The target is the general stress protein FMN-binding split barrel domain-containing protein.

Its sequence: MKKNDLVDKNAIERIQSILINTPTCMLISSLSKPNPSVCPMTVKTIDNDGALWFLSDKESEHYKNIEKDNDLLLTFTNNTDKQYLSIRGKGIHYESKGIIDKLLSQQDLKNNNLHTITILKVIINSAYYWDVNLKKSVTI

Our starting minibinder: SSPEAREQIRFLRFIEAQVLLVLALAEQNDTPQSRQVARKARETIEHLRPEREEVLEESAREEQ

Predicted complex (target, then binder):
């Protein structure tokens, strides 16, 4: 195993620990365009390769934006615990009934239009974590 | 200042800039979701600015 793989695993574990209490981020799409947009998005899981998985909607503005320019900025903020996570990444929409069924919770069935539901996968290019109380940061 | 203090200031400035962008984008729309995003962004800025200012003040004192 290369040393970079071990560093990536530790970074994934750190991101996982933040997401336990702060799964909802502000996702900025069309980052390099004149009219970027923002929406809240909730992470369903992070996989072993460090990609973030979301349920999304084919009719949303962010879906349309990502299909044109997949460069994304995600900001996770927890003011109670003073923890902040910034992620720059690439979004890919993914069609798989099997994965959608695996990610869906009972609450998601109530909150989503199942006819337009889709998957957003975010591949992390860089991540910055900051815990103000511990005065720690990390770059991935 | 120390390398750690400089990195703290850089990160806090970076996060604040991102939250200010979130706020500006949310305020372009007047929906319940956009107002909620804007409220969270304003709250977050109020938490971040004192933290950054404190690090700057501590760094300035340590260099004397």
């Amino acid at each position: 195993m290369k040393k970079n793989d071990l560093v990536d695993k530790n970074a994934i574990e750190r991101i996982q620990s933040i997401l336990i209490n702060t799964p909802t981020c502000m996702l900025i799409s069309s980052l390099s365009k004149p009219n970027p947009s923002v929406c809240p998005m909730t992470v369903k899981t992070i996989d072993n390769d460090g990609a973030l998985w979301f349920l999304s909607d084919k009719e949303s503005e962010h879906y349309k934006n990502i299909e044109k320019d997949n460069d994304l900025l995600l900001t996770f903020t927890n003011n109670t615990d003073k923890q902040y996570l910034s992620i720059r990444g690439k979004g890919i929409h993914y069609e798989s009934k099997g994965i959608i069924d695996k990610l869906l919770s009972q609450q998601d069935l109530k909150n989503n239009n199942l006819h337009t539901i889709t998957i957003l996968k975010v591949i992390i290019n860089s991540a910055y974590y900051w815990d103000v109380n511990l005065k720690k940061s990390v770059t991935i | 200042s120390s390398p750690e203090a400089r990195e703290q200031i850089r990160f806090l400035r970076f996060i604040e800039a991102q939250v200010l962008l979130v706020l500006a984008l949310a305020e372009q729309n007047d929906t319940p979701q956009s107002r909620q995003v804007a409220r969270k962004a304003r709250e977050t800025i109020e938490h971040l600015r004192p933290e950054r200012e404190e690090v700057l003040e501590e760094s300035a004192r340590e260099e004397q």

All the structures and binding changes here are computational predictions, not laboratory measurements.

## Round 1: F11I

We begin on the binder's first helix with F11I, which is expected to reduce affinity. Phenylalanine rests against the target's Y84, Y128, Y129 and W130. Isoleucine reaches S137 but keeps only Y128 from that aromatic cluster, suggesting that a flat ring fits better. F11 stays.

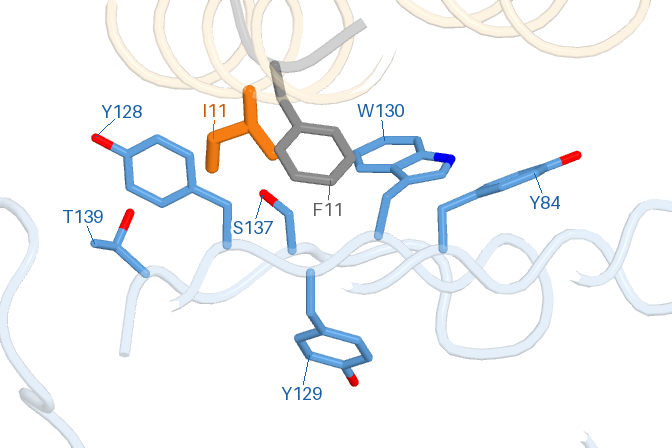
F11I beside target Y84, Y128, Y129 and W130, with the old side chain gray, the new one orange and target residues blue. Here and below, any dashes link polar atoms that lie close in one sampled model; the text follows the consensus of the predictions, so the two can differ.

## Round 2: L48A

On the second helix, L48A is expected to reduce affinity sharply. Leucine lies against target Y84, whereas alanine's methyl group hardly reaches it, probably leaving the ring poorly covered. We keep leucine.

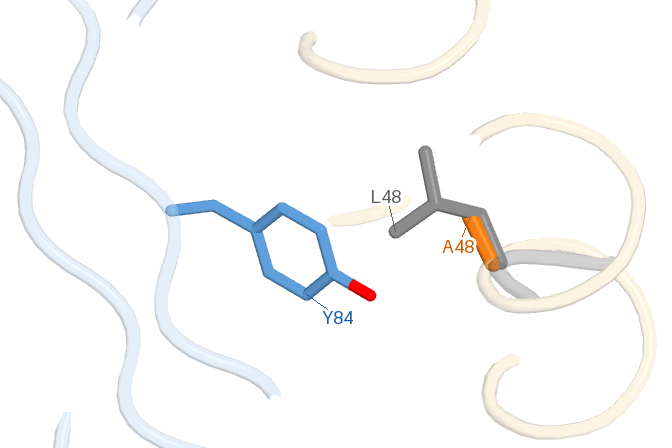
L48A next to target Y84.

## Round 3: L48V

With L48V, predicted affinity is about unchanged. Valine still meets target Y84, and binder T44 now touches that ring too. A somewhat smaller hydrophobic side chain apparently suffices, but the starting design remains the current lead.

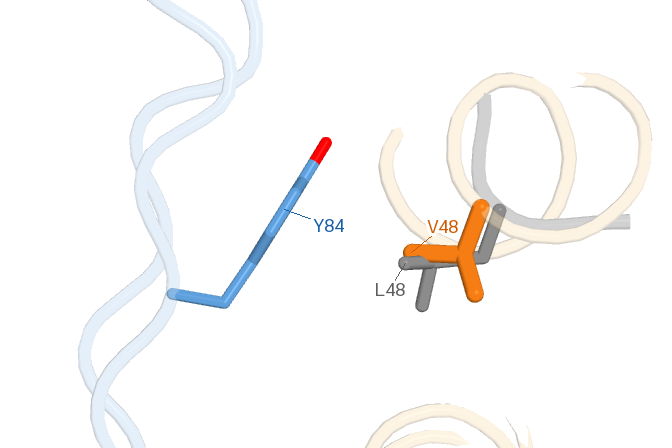
L48V and the target's Y84.

## Round 4: L25F

Back on helix 1, L25F brings a large expected drop in affinity. Leucine fits against target I28, P36, S37 and V38, and phenylalanine loses S37. Binder V22 also parts from target V38, and binder Q18 loses its hydrogen bond to target T75. The bulky ring may unsettle its neighbors, and we leave it behind.

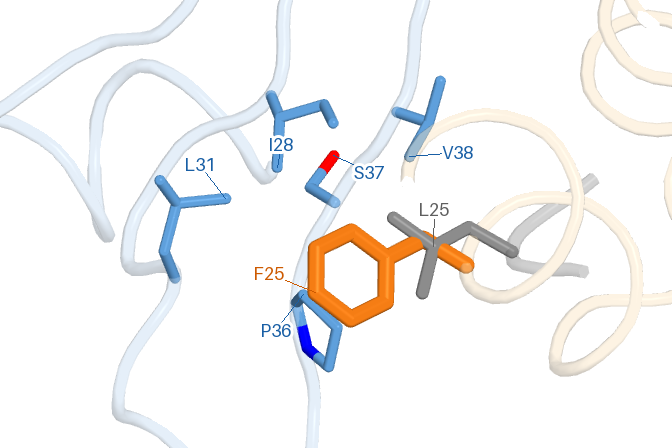
L25F among target I28, P36, S37 and V38.

## Round 5: Q33R

Q33R, on helix 2, is expected to make little difference to affinity. Glutamine and arginine both lean on target P40, and the added charge finds no partner. We stay with glutamine.

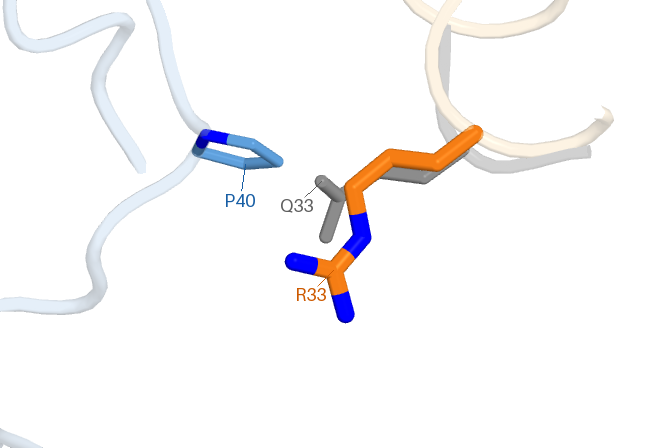
Q33R beside target P40.

## Round 6: V22M

The helix 1 mutation V22M leaves predicted affinity roughly where it was. Valine touches the target's M26, I28 and V38, and methionine only M26. New contacts elsewhere, including a hydrogen bond from binder Q8 to target W130, may compensate. The current lead stands.

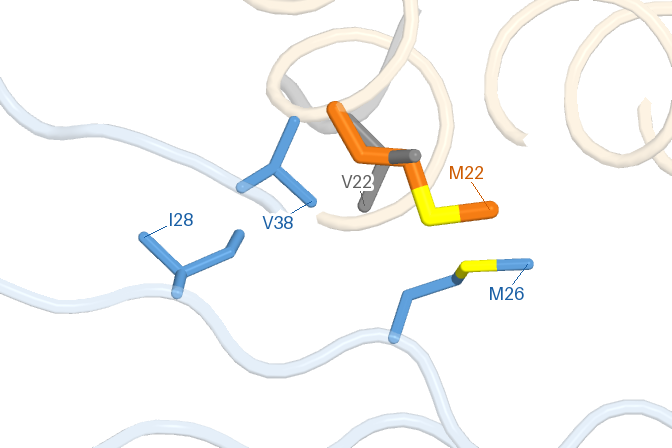
V22M with target M26, I28 and V38.

## Round 7: F11K

F11K is expected to reduce affinity. Lysine leaves the target's aromatic cluster and hydrogen-bonds to S137 and T139 instead. Those polar contacts, which must compete with water, seem a poor trade for phenylalanine's packing, so F11 remains.

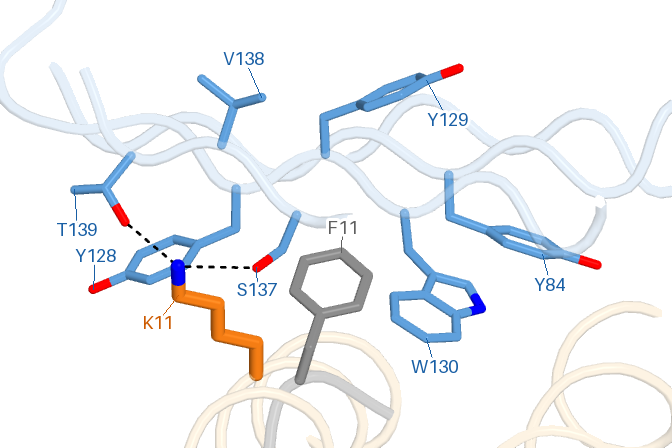
F11K near target Y84, Y128, W130, S137 and T139.

## Round 8: I15F

One turn along helix 1, I15F is expected to enhance affinity. Isoleucine contacts target Y84 and S86; phenylalanine keeps both and adds T75 and L85. The broader side chain plausibly covers this stretch of sheet more fully, outweighing the loss of binder Q18's hydrogen bond to target T75. This becomes the current lead.

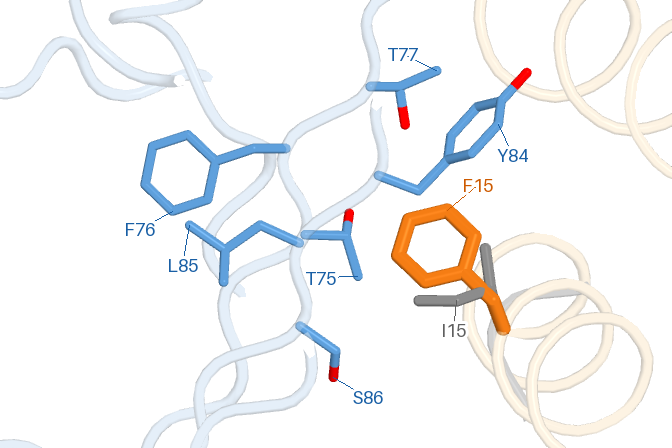
I15F against target T75, Y84, L85 and S86.

## Round 9: F11H

With F15 in place, F11H has essentially no effect on predicted affinity. Histidine gives up target Y84 and Y129, but stays against Y128 and W130 and hydrogen-bonds to Y128 and S137. Its flat ring may explain the tolerance, although binder F15 could also help, since it now reaches target Y128 and W130. We retain F11.

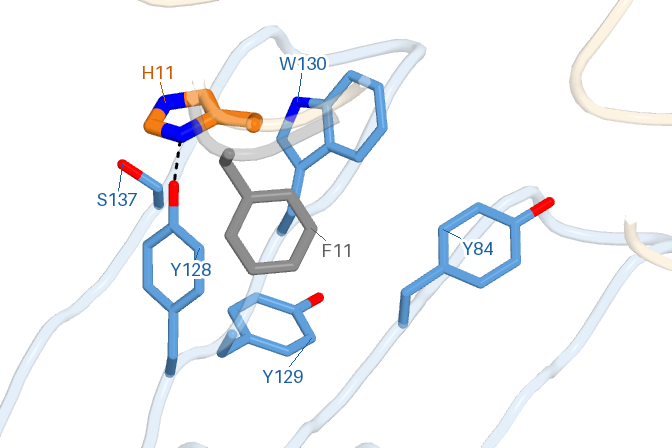
F11H amid target Y84, Y128, Y129, W130 and S137.

## Round 10: L25F

Tried on the I15F design, L25F is again expected to reduce affinity. The ring holds target I28 and P36 but loses S37 and V38, while binder L21, V22 and V37 all give up some packing. Again the likely trouble is a shape that disturbs the surrounding fit. Leucine stays.

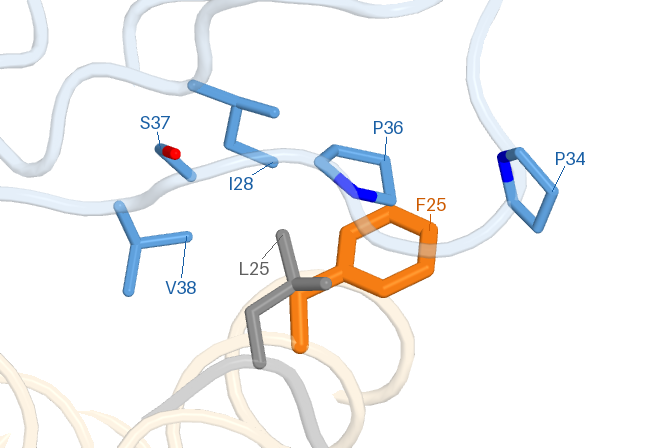
L25F alongside target I28, P36, S37 and V38.

## Round 11: T44S

For T44S, on helix 2, the prediction is a steep reduction in affinity. Like threonine, serine touches target T77 and hydrogen-bonds to N79, and it even adds a hydrogen bond to T77. So the contacts don't explain this result. Threonine's methyl group may matter for fit, and we keep it.

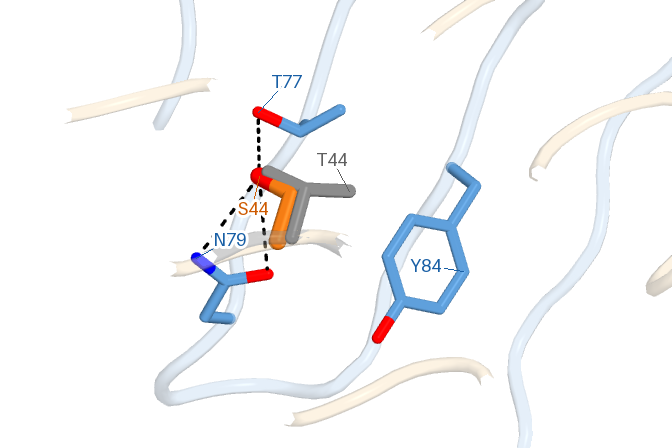
T44S near target T77, N79 and Y84.

## Round 12: Q18Y

In the middle of helix 1, Q18Y is expected to reduce affinity. Both side chains lie against target L73 and T75, but tyrosine merely touches S86, where glutamine makes a hydrogen bond. That bond may be worth more than extra bulk, and Q18 is retained.

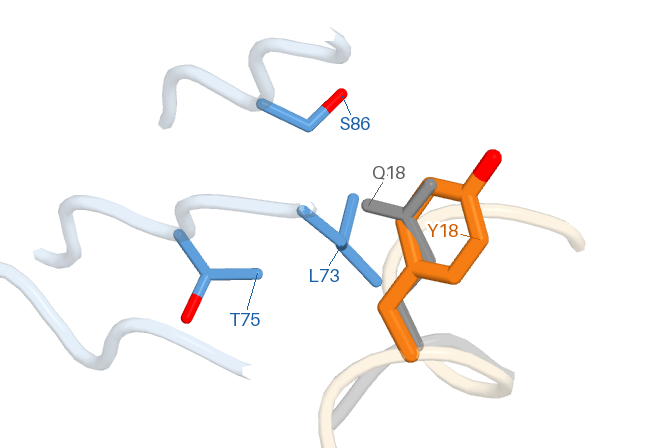
Q18Y facing target L73, T75 and S86.

## Round 13: L48W

A large loss of affinity is expected from L48W. Tryptophan keeps leucine's contact with target Y84 and adds W130, but binder F11 loses its own contact with Y84. Recall alanine and valine: together, these results suggest a space suited to a medium-sized side chain. The current lead holds.

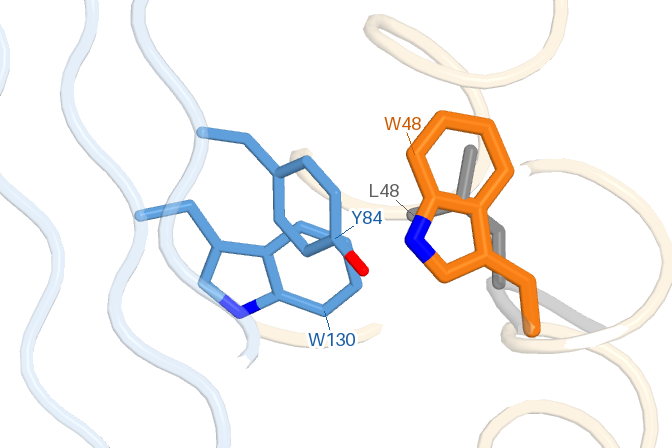
L48W with target Y84 and W130.

## Round 14: L25M

L25M lowers predicted affinity. Methionine keeps target P36 and V38, but trades I28 and S37 for N35. Since neither this flexible chain nor phenylalanine matches leucine, shape seems to matter here beyond simple hydrophobicity. We continue with L25.

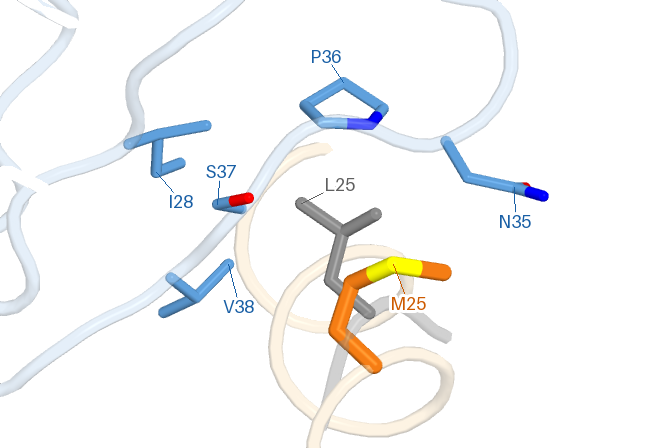
L25M among target I28, N35, P36, S37 and V38.

## Round 15: Q8E

Early in helix 1, Q8E is expected to enhance affinity. Glutamine touches target W130 and hydrogen-bonds to the backbone of K135; glutamate rests against both residues without that bond. Binder E51 also shifts from target V132 to W130. A negative charge near lysine may help, though no salt bridge from E8 is modelled. The current lead now carries Q8E/I15F.

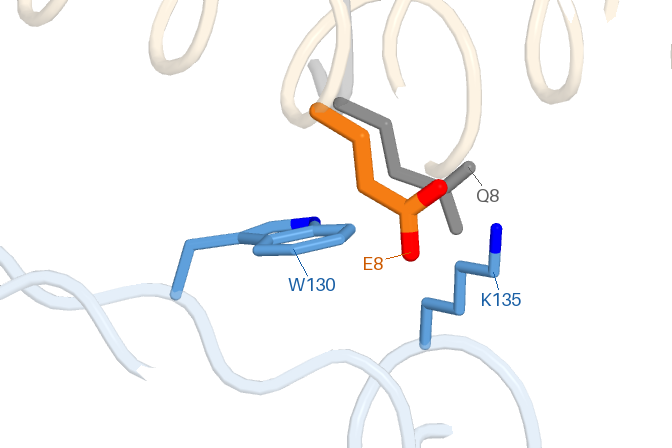
Q8E beside target W130 and K135.

## Round 16: E43R

On helix 2, E43R is expected to reduce affinity. Either side chain only grazes target N79, so local contacts offer little explanation. The charge reversal might contribute, as might binder V37 losing touch with target V38. We keep glutamate.

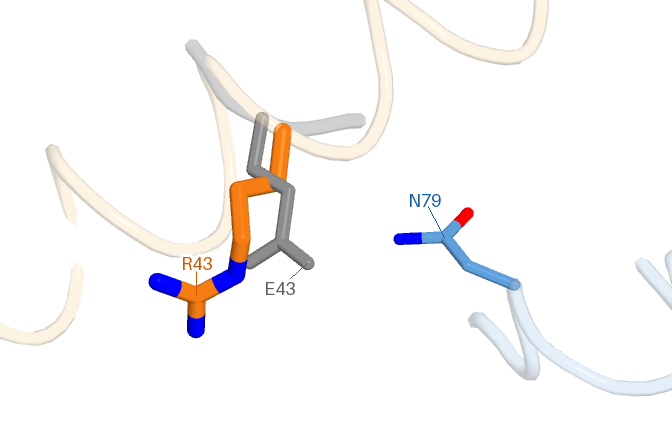
E43R near target N79.

## Round 17: Q33R

Added to Q8E/I15F, Q33R once more leaves predicted affinity about the same. Arginine sits on target P40 just as glutamine does, and binder V37 loses target V38 at no evident cost. The mutation is not carried forward.

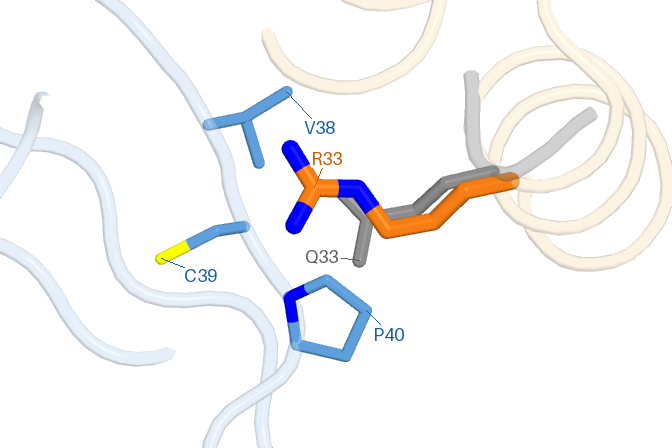
Q33R with target V38, C39 and P40.

## What this target wants

The best design overall is Q8E/I15F, with a confidently modelled interface and an expected affinity far above the starting design's.

Its sequence: SSPEAREEIRFLRFFEAQVLLVLALAEQNDTPQSRQVARKARETIEHLRPEREEVLEESAREEQ

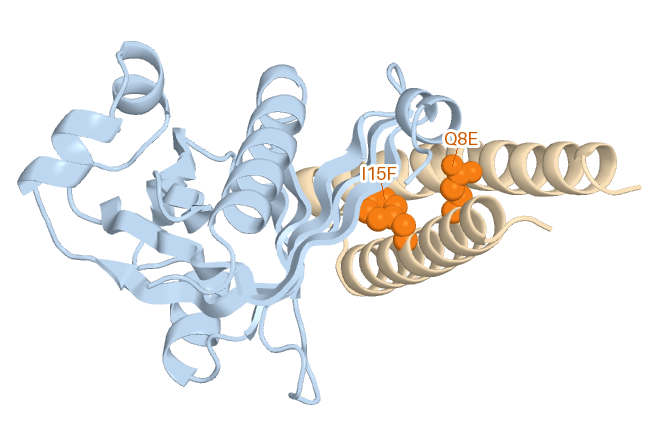
The final complex, with the target pale blue, the binder pale orange and the side chains from Q8E/I15F as orange spheres.

So what do the predictions favor? They favor two helices laying well-fitted, largely hydrophobic side chains across the target's strands. Binder position 11 prefers a ring against target Y128 and W130, with histidine tolerated alongside F15. Position 15 prefers phenylalanine to isoleucine over target T75, Y84, L85 and S86. Position 48 suits leucine or valine against target Y84. Position 25 does best with leucine, joining binder L21, V22 and V37 on the target's patch around M26, I28 and V38.

Around this core, the predictions favor glutamate at binder position 8 near target K135, glutamine at 18 bonding to target S86, and threonine at 44 against target T77 and N79. Binder E51 forms a salt bridge with target K82, though no mutation tests it. There is some latitude at binder positions 22 and 33, which accept methionine and arginine respectively.

For predicted affinity, the binder residues to avoid are isoleucine or lysine at 11, tyrosine at 18, phenylalanine or methionine at 25, arginine at 43, serine at 44, and either size extreme at 48.